Target, an Ig-like C2-type domain of mouse basement membrane-specific heparan sulfate proteoglycan core protein: PQVQVEESELTLEAGHTATLHCSATGNPPPTIHWSKLRAPLPWQHRIEGNTLVIPRVAQQDSGQYICNATNSAGHTEATVVLHVESP

Starting design, a 92-residue minibinder: SSNFSIKELEKIEKILEQMIKILDFVMKILGKMAMELEEKGDDQELLEEVQSMRKIVNAYMLALWEMLEVVDDEIDEKEGGNGGGKHRHHRR

Predicted structure:
Amino acid sequence: PQVQVEESELTLEAGHTATLHCSATGNPPPTIHWSKLRAPLPWQHRIEGNTLVIPRVAQQDSGQYICNATNSAGHTEATVVLHVESP
Amino acid sequence: SSNFSIKELEKIEKILEQMIKILDFVMKILGKMAMELEEKGDDQELLEEVQSMRKIVNAYMLALWEMLEVVDDEIDEKEGGNGGGKHRHHRR
Repeated sequence: PQVQVEESELTLEAGHTATLHCSATGNPPPTIHWSKLRAPLPWQHRIEGNTLVIPRVAQQDSGQYICNATNSAGHTEATVVLHVESP
Repeated sequence: SSNFSIKELEKIEKILEQMIKILDFVMKILGKMAMELEEKGDDQELLEEVQSMRKIVNAYMLALWEMLEVVDDEIDEKEGGNGGGKHRHHRR
């Protein structure tokens, strides 16, 4: 499958909501799974369709987020680097 | 470096992975509870307790991921020490 993220790098101030969009194409249509590189997803996260939503981000939420697209034909990843700055 | 063999480190790695899996399941339950409490909107105190529990479970998961990274680095060292992430773990 093929996978795309809207932005490969996102910078926000602490307290804002991060919205990480992912889309995937393939035959069969792939499933999407979000993860954070060698870490748990932030405790407050929500999954809305193919979108990872992180309300009230904190500096500790910075890092690499991975959108994994998988179907019977294979597995593909796209990465979003999130930078959270203090006010 | 540790005194553990590669075989022992691999067993420890599996235990840590299972612990992460269990806590991830707990986080999914707590997340669902928080969403339901937010939708109902009639017990703000309970919602705050659930959110506090999510923070605590998340902290334990962070610690487990840190220990897993140490174990994976030790395995890589004992297997020859070539660069590159031989045992890379991505969150699901």

The site centred on a target loop running from R38 to W43, met mainly by the binder's second helix. At one end, binder Q51, R54, K55 and N58, with M27 from helix 1, gathered around target W43. Binder R54 and N58 also hydrogen-bonded to the target backbone, at W43 and L41 respectively. Further along, binder M61 and L62 rested on target P40, and binder W65 covered target R38, A39 and P40. All structures and binding outcomes here were computed, not measured.

## Variant 1: H89Y

H89Y was predicted to be neutral for binding. In the binder's C-terminal tail, histidine had grazed target R38, and tyrosine grazed target L37 instead. One marginal contact replaced another, and the starting design remained the best so far.

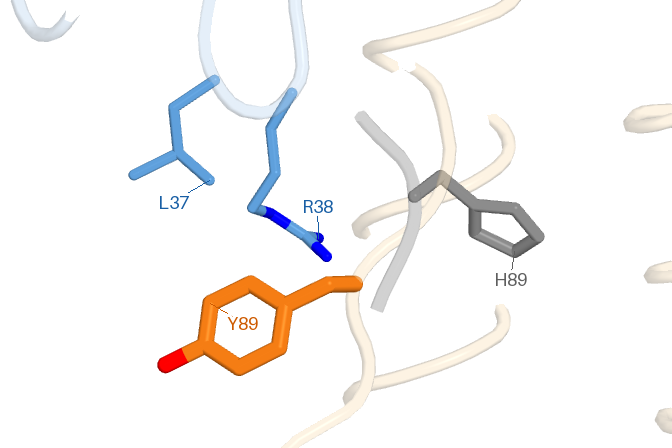
H89Y near target L37 and R38, with the old side chain in gray, the new one in orange and target residues in blue. Only one of the repeated predictions is pictured each time, with dashes for its possible hydrogen bonds; the text counts only contacts that most of the models share.

## Variant 2: K55Y

K55Y — predicted call: far worse. The helix 2 lysine had lain against target W43, and with tyrosine the binder could not be placed reliably. Lysine can lay its flexible chain and positive charge along an indole, a fit that a rigid ring may have been unable to copy.

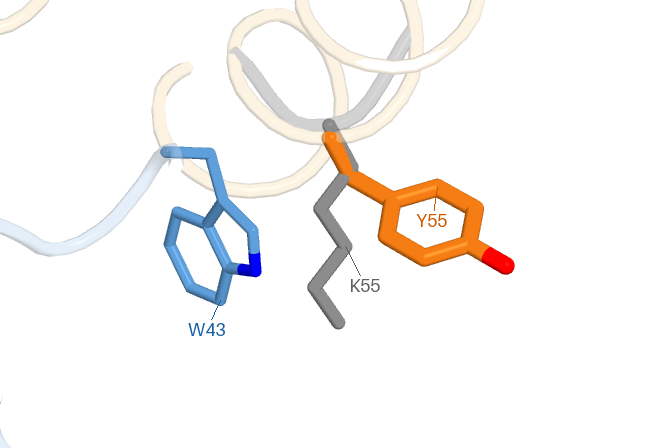
K55Y beside target W43, with the variant laid onto the earlier design's pose.

## Variant 3: K55F/R92H

With K55F/R92H in place, the modelled binder fell far below the best design so far. Binder K55 had leaned on target W43, while R92 at the tail's tip had only brushed target S35 and L41. No dependable pose emerged. The ring at 55 was the likelier cause, given K55Y, though the pair did not isolate it.

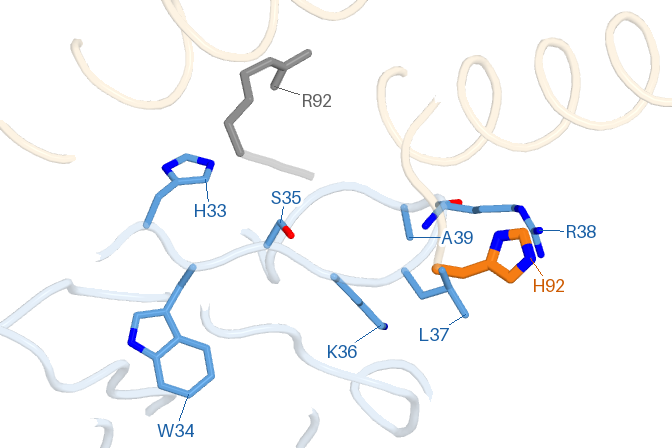
R92H with target H33 through A39, the variant superimposed on the earlier pose.

## Variant 4: R54I/W65I

R54I/W65I was computed to be strongly unfavorable for binding. Binder R54 had engaged the ring and backbone of target W43, and binder W65 had spanned target R38 to P40. The variant's placement was uncertain. Isoleucine offers neither a side-chain hydrogen bond nor a broad flat face, so either substitution could have been costly.

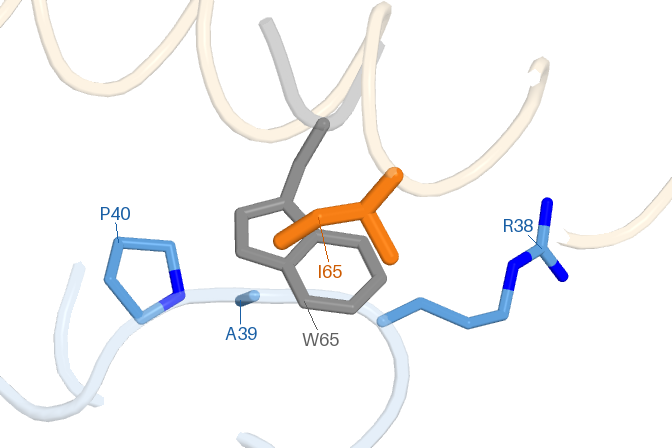
W65I with target R38, A39 and P40.

## Variant 5: K55H

K55H — computed call: far worse. Replacing the lysine beside target W43 again left no trustworthy pose. Histidine is smaller than tyrosine but still rigid and mostly uncharged, suggesting that lost flexibility or charge mattered beyond bulk alone.

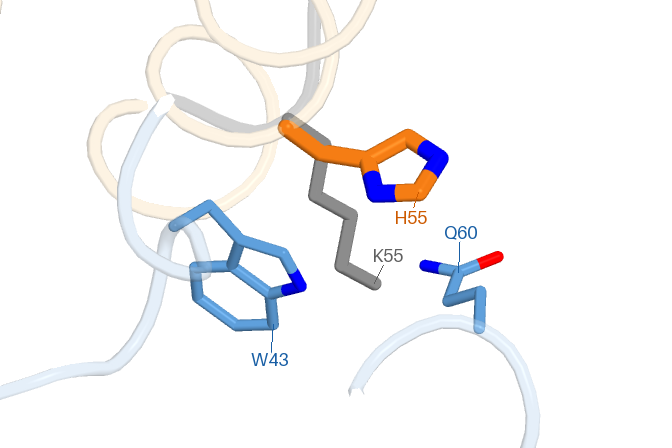
K55H with target W43 and Q60, the variant overlaid on the earlier pose.

## Variant 6: N58I

With N58I in place, the binder was predicted to underperform the best design so far by a wide margin. Asparagine on helix 2 had hydrogen-bonded to the backbone of target L41 while touching target W43. The variant had no convincing bound arrangement. Isoleucine cannot make that bond, and its branching may also have fitted poorly.

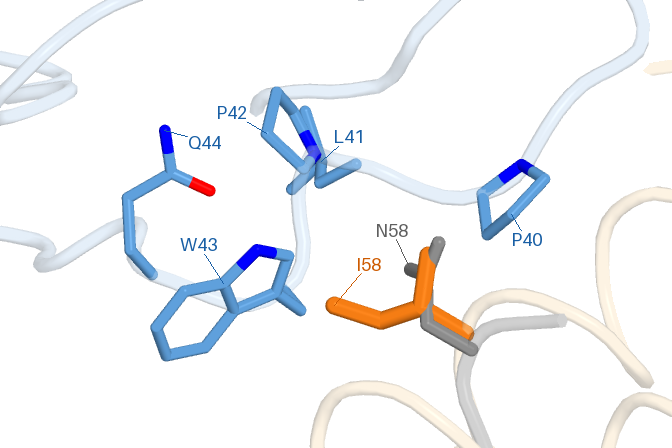
N58I with target P40 through Q44, the variant laid onto the earlier pose.

## Variant 7: W65Y

W65Y was predicted to be strongly favorable for binding. Tyrosine on helix 2 covered target R38, A39 and P40 just as tryptophan had, so the contacts alone did not explain the gain. The smaller ring may have seated more comfortably on the loop while keeping an aromatic face. This variant became the best design so far.

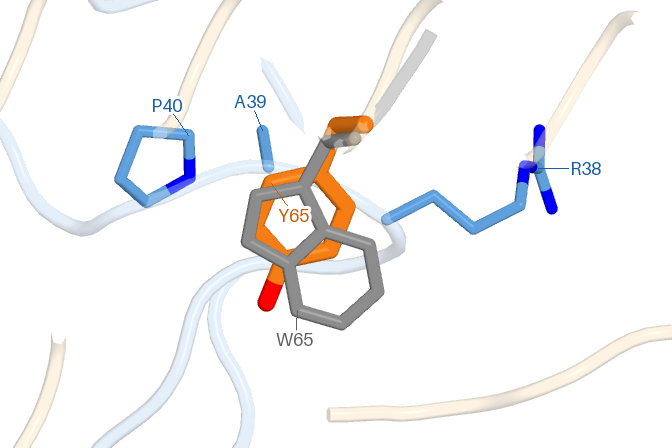
W65Y against target R38, A39 and P40.

## Variant 8: R54Q/Y65N

R54Q/Y65N — modelled call: far worse. Binder R54 had lain against target W43 and bonded to the backbone there and at H45, while binder Y65 had covered target R38 to P40. No reliable pose remained. Shorter side chains plausibly weakened both ends of the interface, though their shares could not be separated.

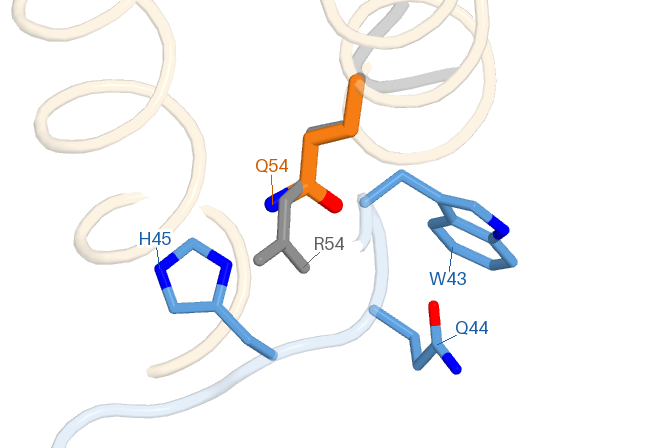
R54Q with target W43, Q44 and H45, the variant superimposed on the earlier pose.

## Variant 9: H89R

With H89R in place, the modelled binder roughly matched the best design so far. In that design, the tail histidine had touched and hydrogen-bonded to target R38. Arginine put a like charge there instead, and binder R92 lost its backbone hydrogen bond to target S35. The lack of a clear penalty suggested that these tail contacts counted for little.

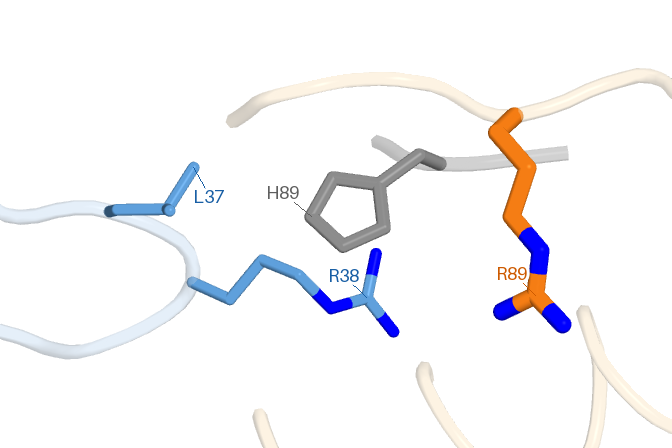
H89R near target L37 and R38.

## Variant 10: N58W/Y65N

N58W/Y65N was computed to be unfavorable for binding. Binder W58 kept a hydrogen bond to the target L41 backbone and spread across P40, P42 and W43. Binder N65 reached only target A39, giving up R38 and P40. Elsewhere, binder M35 met target R46, and binder R92 lost its bond to target S35. Reduced coverage at 65 may have outweighed the added contacts, but neither substitution was tested alone.

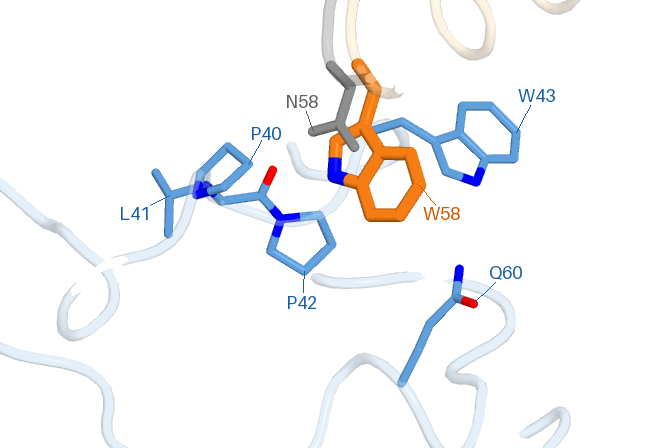
N58W with target P40 through W43 and Q60.

## Variant 11: E69D

E69D — predicted call: no clear difference. The helix 2 glutamate had no lasting target contact, whereas aspartate formed a salt bridge with target R38. Binder M27 slipped off target W43, and binder R92 lost its bond to target S35, possibly offsetting the bridge. The best design so far was unchanged.

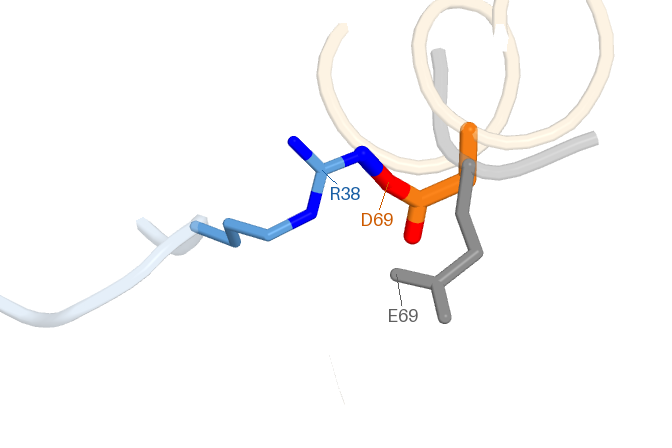
E69D beside target R38.

## Variant 12: K55R/H90L

With K55R/H90L in place, the binder was expected to be about level with the best design so far. Arginine kept the contact with target W43, and tail residue 90 skimmed target R38 before and after. Binder R92 lost its bond to target S35. Set against the rings tried earlier, this suggested that position 55 suited a long, flexible cation. Neither substitution was kept.

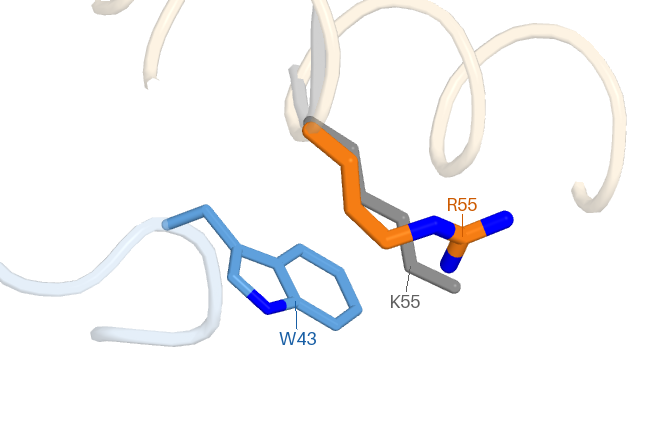
K55R beside target W43.

## Variant 13: R92K

R92K was modelled as neutral for binding. The binder's last residue exchanged a backbone hydrogen bond to target S35 for glancing contact with target L37 and R38. That bond had disappeared in other neutral variants too, so it seemed dispensable.

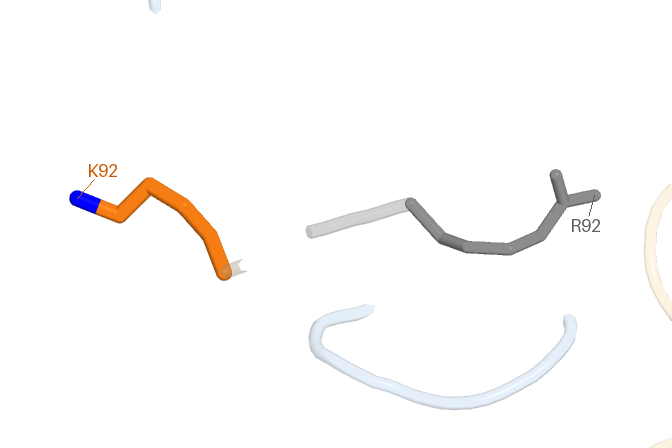
R92K with the old binder laid onto the new pose and no target residue close enough to draw.

## Variant 14: R91E

R91E — computed call: about the same. The tail arginine had rested on target L37 and formed a salt bridge with target E77. Glutamate put a negative charge near that same acid, while binder R92 settled against target S35. Charge reversal may have been tolerated because a mobile, solvent-exposed tail can adjust.

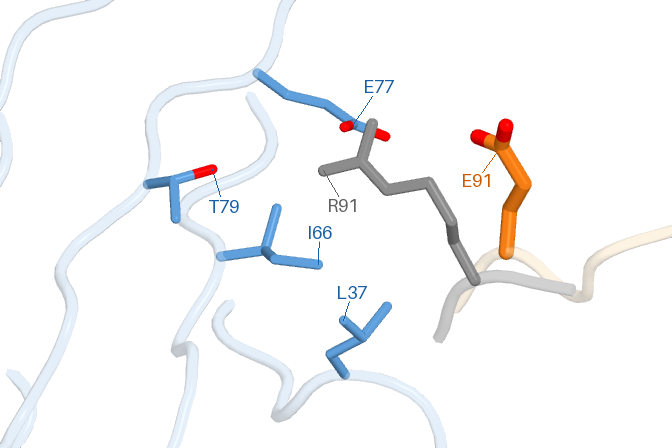
R91E with target L37, I66, E77 and T79.

## Variant 15: L62W

With L62W in place, the binder was predicted to outbind the best design so far. Leucine on helix 2 had contacted target P40, and tryptophan extended that contact to A39. Aromatic faces pair well with proline rings, and the broader coverage probably explained the gain, which came although binder R92 lost its bond to target S35. L62W was carried forward with W65Y.

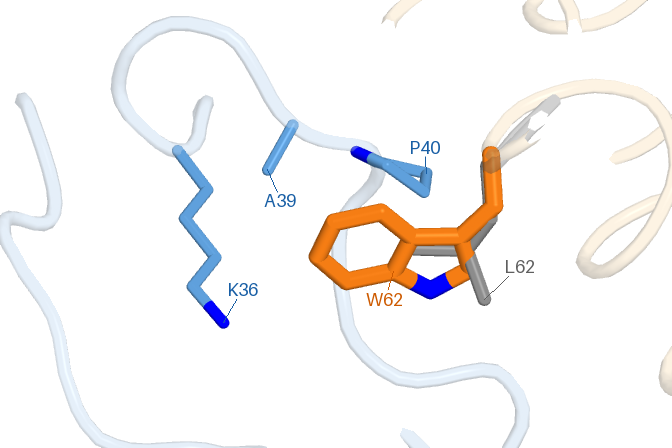
L62W with target K36, A39 and P40.

## Variant 16: R92Q

R92Q was predicted to be neutral for binding. In the best design so far, binder R92 had formed a salt bridge with target E77. Glutamine instead lay against target S35, P40 and L41 and hydrogen-bonded to the L41 backbone. These new tail contacts brought no evident benefit, and arginine stayed.

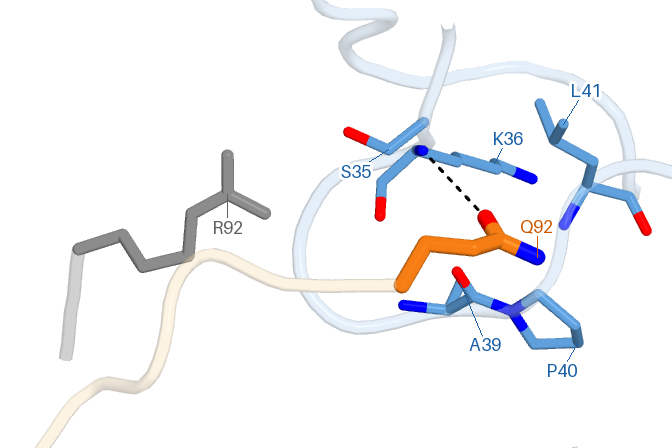
R92Q with target S35, K36 and A39 through L41, the old binder laid onto the new pose.

## Variant 17: E66R

E66R — modelled call: no real difference. Neither glutamate nor arginine at this helix 2 position held a persistent contact with the target, consistent with the flat response to reversing the charge. The best design so far stood.

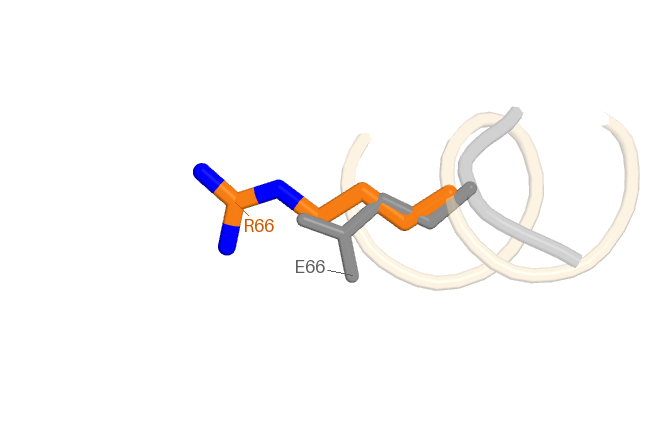
E66R, with no target residue near enough to draw.

## Variant 18: E66R/E69D

With E66R/E69D in place, the binder was computed to outbind the best design so far. Neither glutamate had engaged the target steadily. Now binder R66 hydrogen-bonded to the backbone of target R38, while binder D69 formed a salt bridge with its side chain.

Each substitution had been neutral alone, so they may have cooperated, with aspartate holding target R38 where the new arginine could reach it. However, E69D had been tested alone only before L62W, leaving a background effect possible. Both were carried forward.

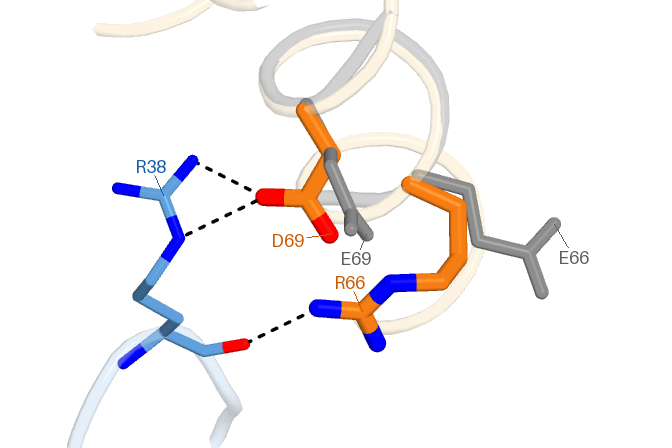
E66R/E69D with target R38.

## Variant 19: N58S

N58S was predicted to be unfavorable for binding. Asparagine had bonded to the target L41 backbone and pressed against W43, whereas serine made only faint contact with target P40, L41 and W43. Although polar, it was probably too short to span the gap. Asparagine was retained.

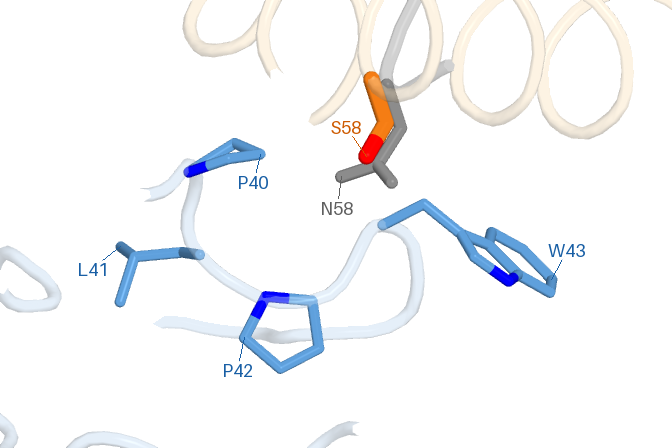
N58S with target P40, L41, P42 and W43.

## The final design

The best design overall was variant 18, carrying L62W/W65Y/E66R/E69D: SSNFSIKELEKIEKILEQMIKILDFVMKILGKMAMELEEKGDDQELLEEVQSMRKIVNAYMWALYRMLDVVDDEIDEKEGGNGGGKHRHHRR

It was predicted to bind far better than the start, with a confidently modelled interface. The original contacts around target W43 remained, and binder D72 and R92 formed salt bridges with target R38 and E77 respectively.

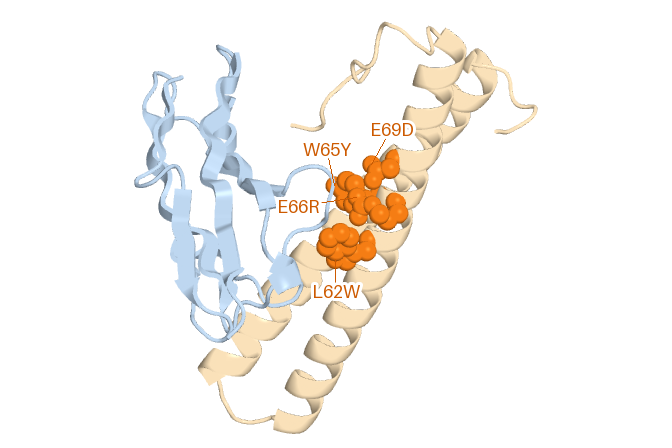
The whole final complex, with the target in pale blue, the binder in pale orange and side chains that differ from the start as orange spheres.

## What this target wants from a binder

The predictions favored a helix that engaged both the side chains and the backbone of the target loop from R38 to H45. Around target W43, they favored keeping binder R54 for its backbone hydrogen bonds, a long cation such as lysine or arginine at 55, and asparagine at 58 to reach the target L41 backbone. Binder M27, Q51 and M61 supplied further packing but were never varied.

Over target A39 and P40, the preference was for aromatic faces sized to their positions: tryptophan at binder 62 and tyrosine at 65, the latter giving the largest predicted gain. Around target R38, the favored arrangement was binder arginine at 66 together with aspartate at 69.

The predictions argued against rings at binder 55 and against isoleucine or serine at 58. Shortening R54 or removing the ring at 65 also looked risky, though that evidence came only from paired substitutions. Changes confined to the binder's tail, at 89, 91 and 92, rearranged contacts with little effect on predicted binding, and every favored substitution lay on helix 2.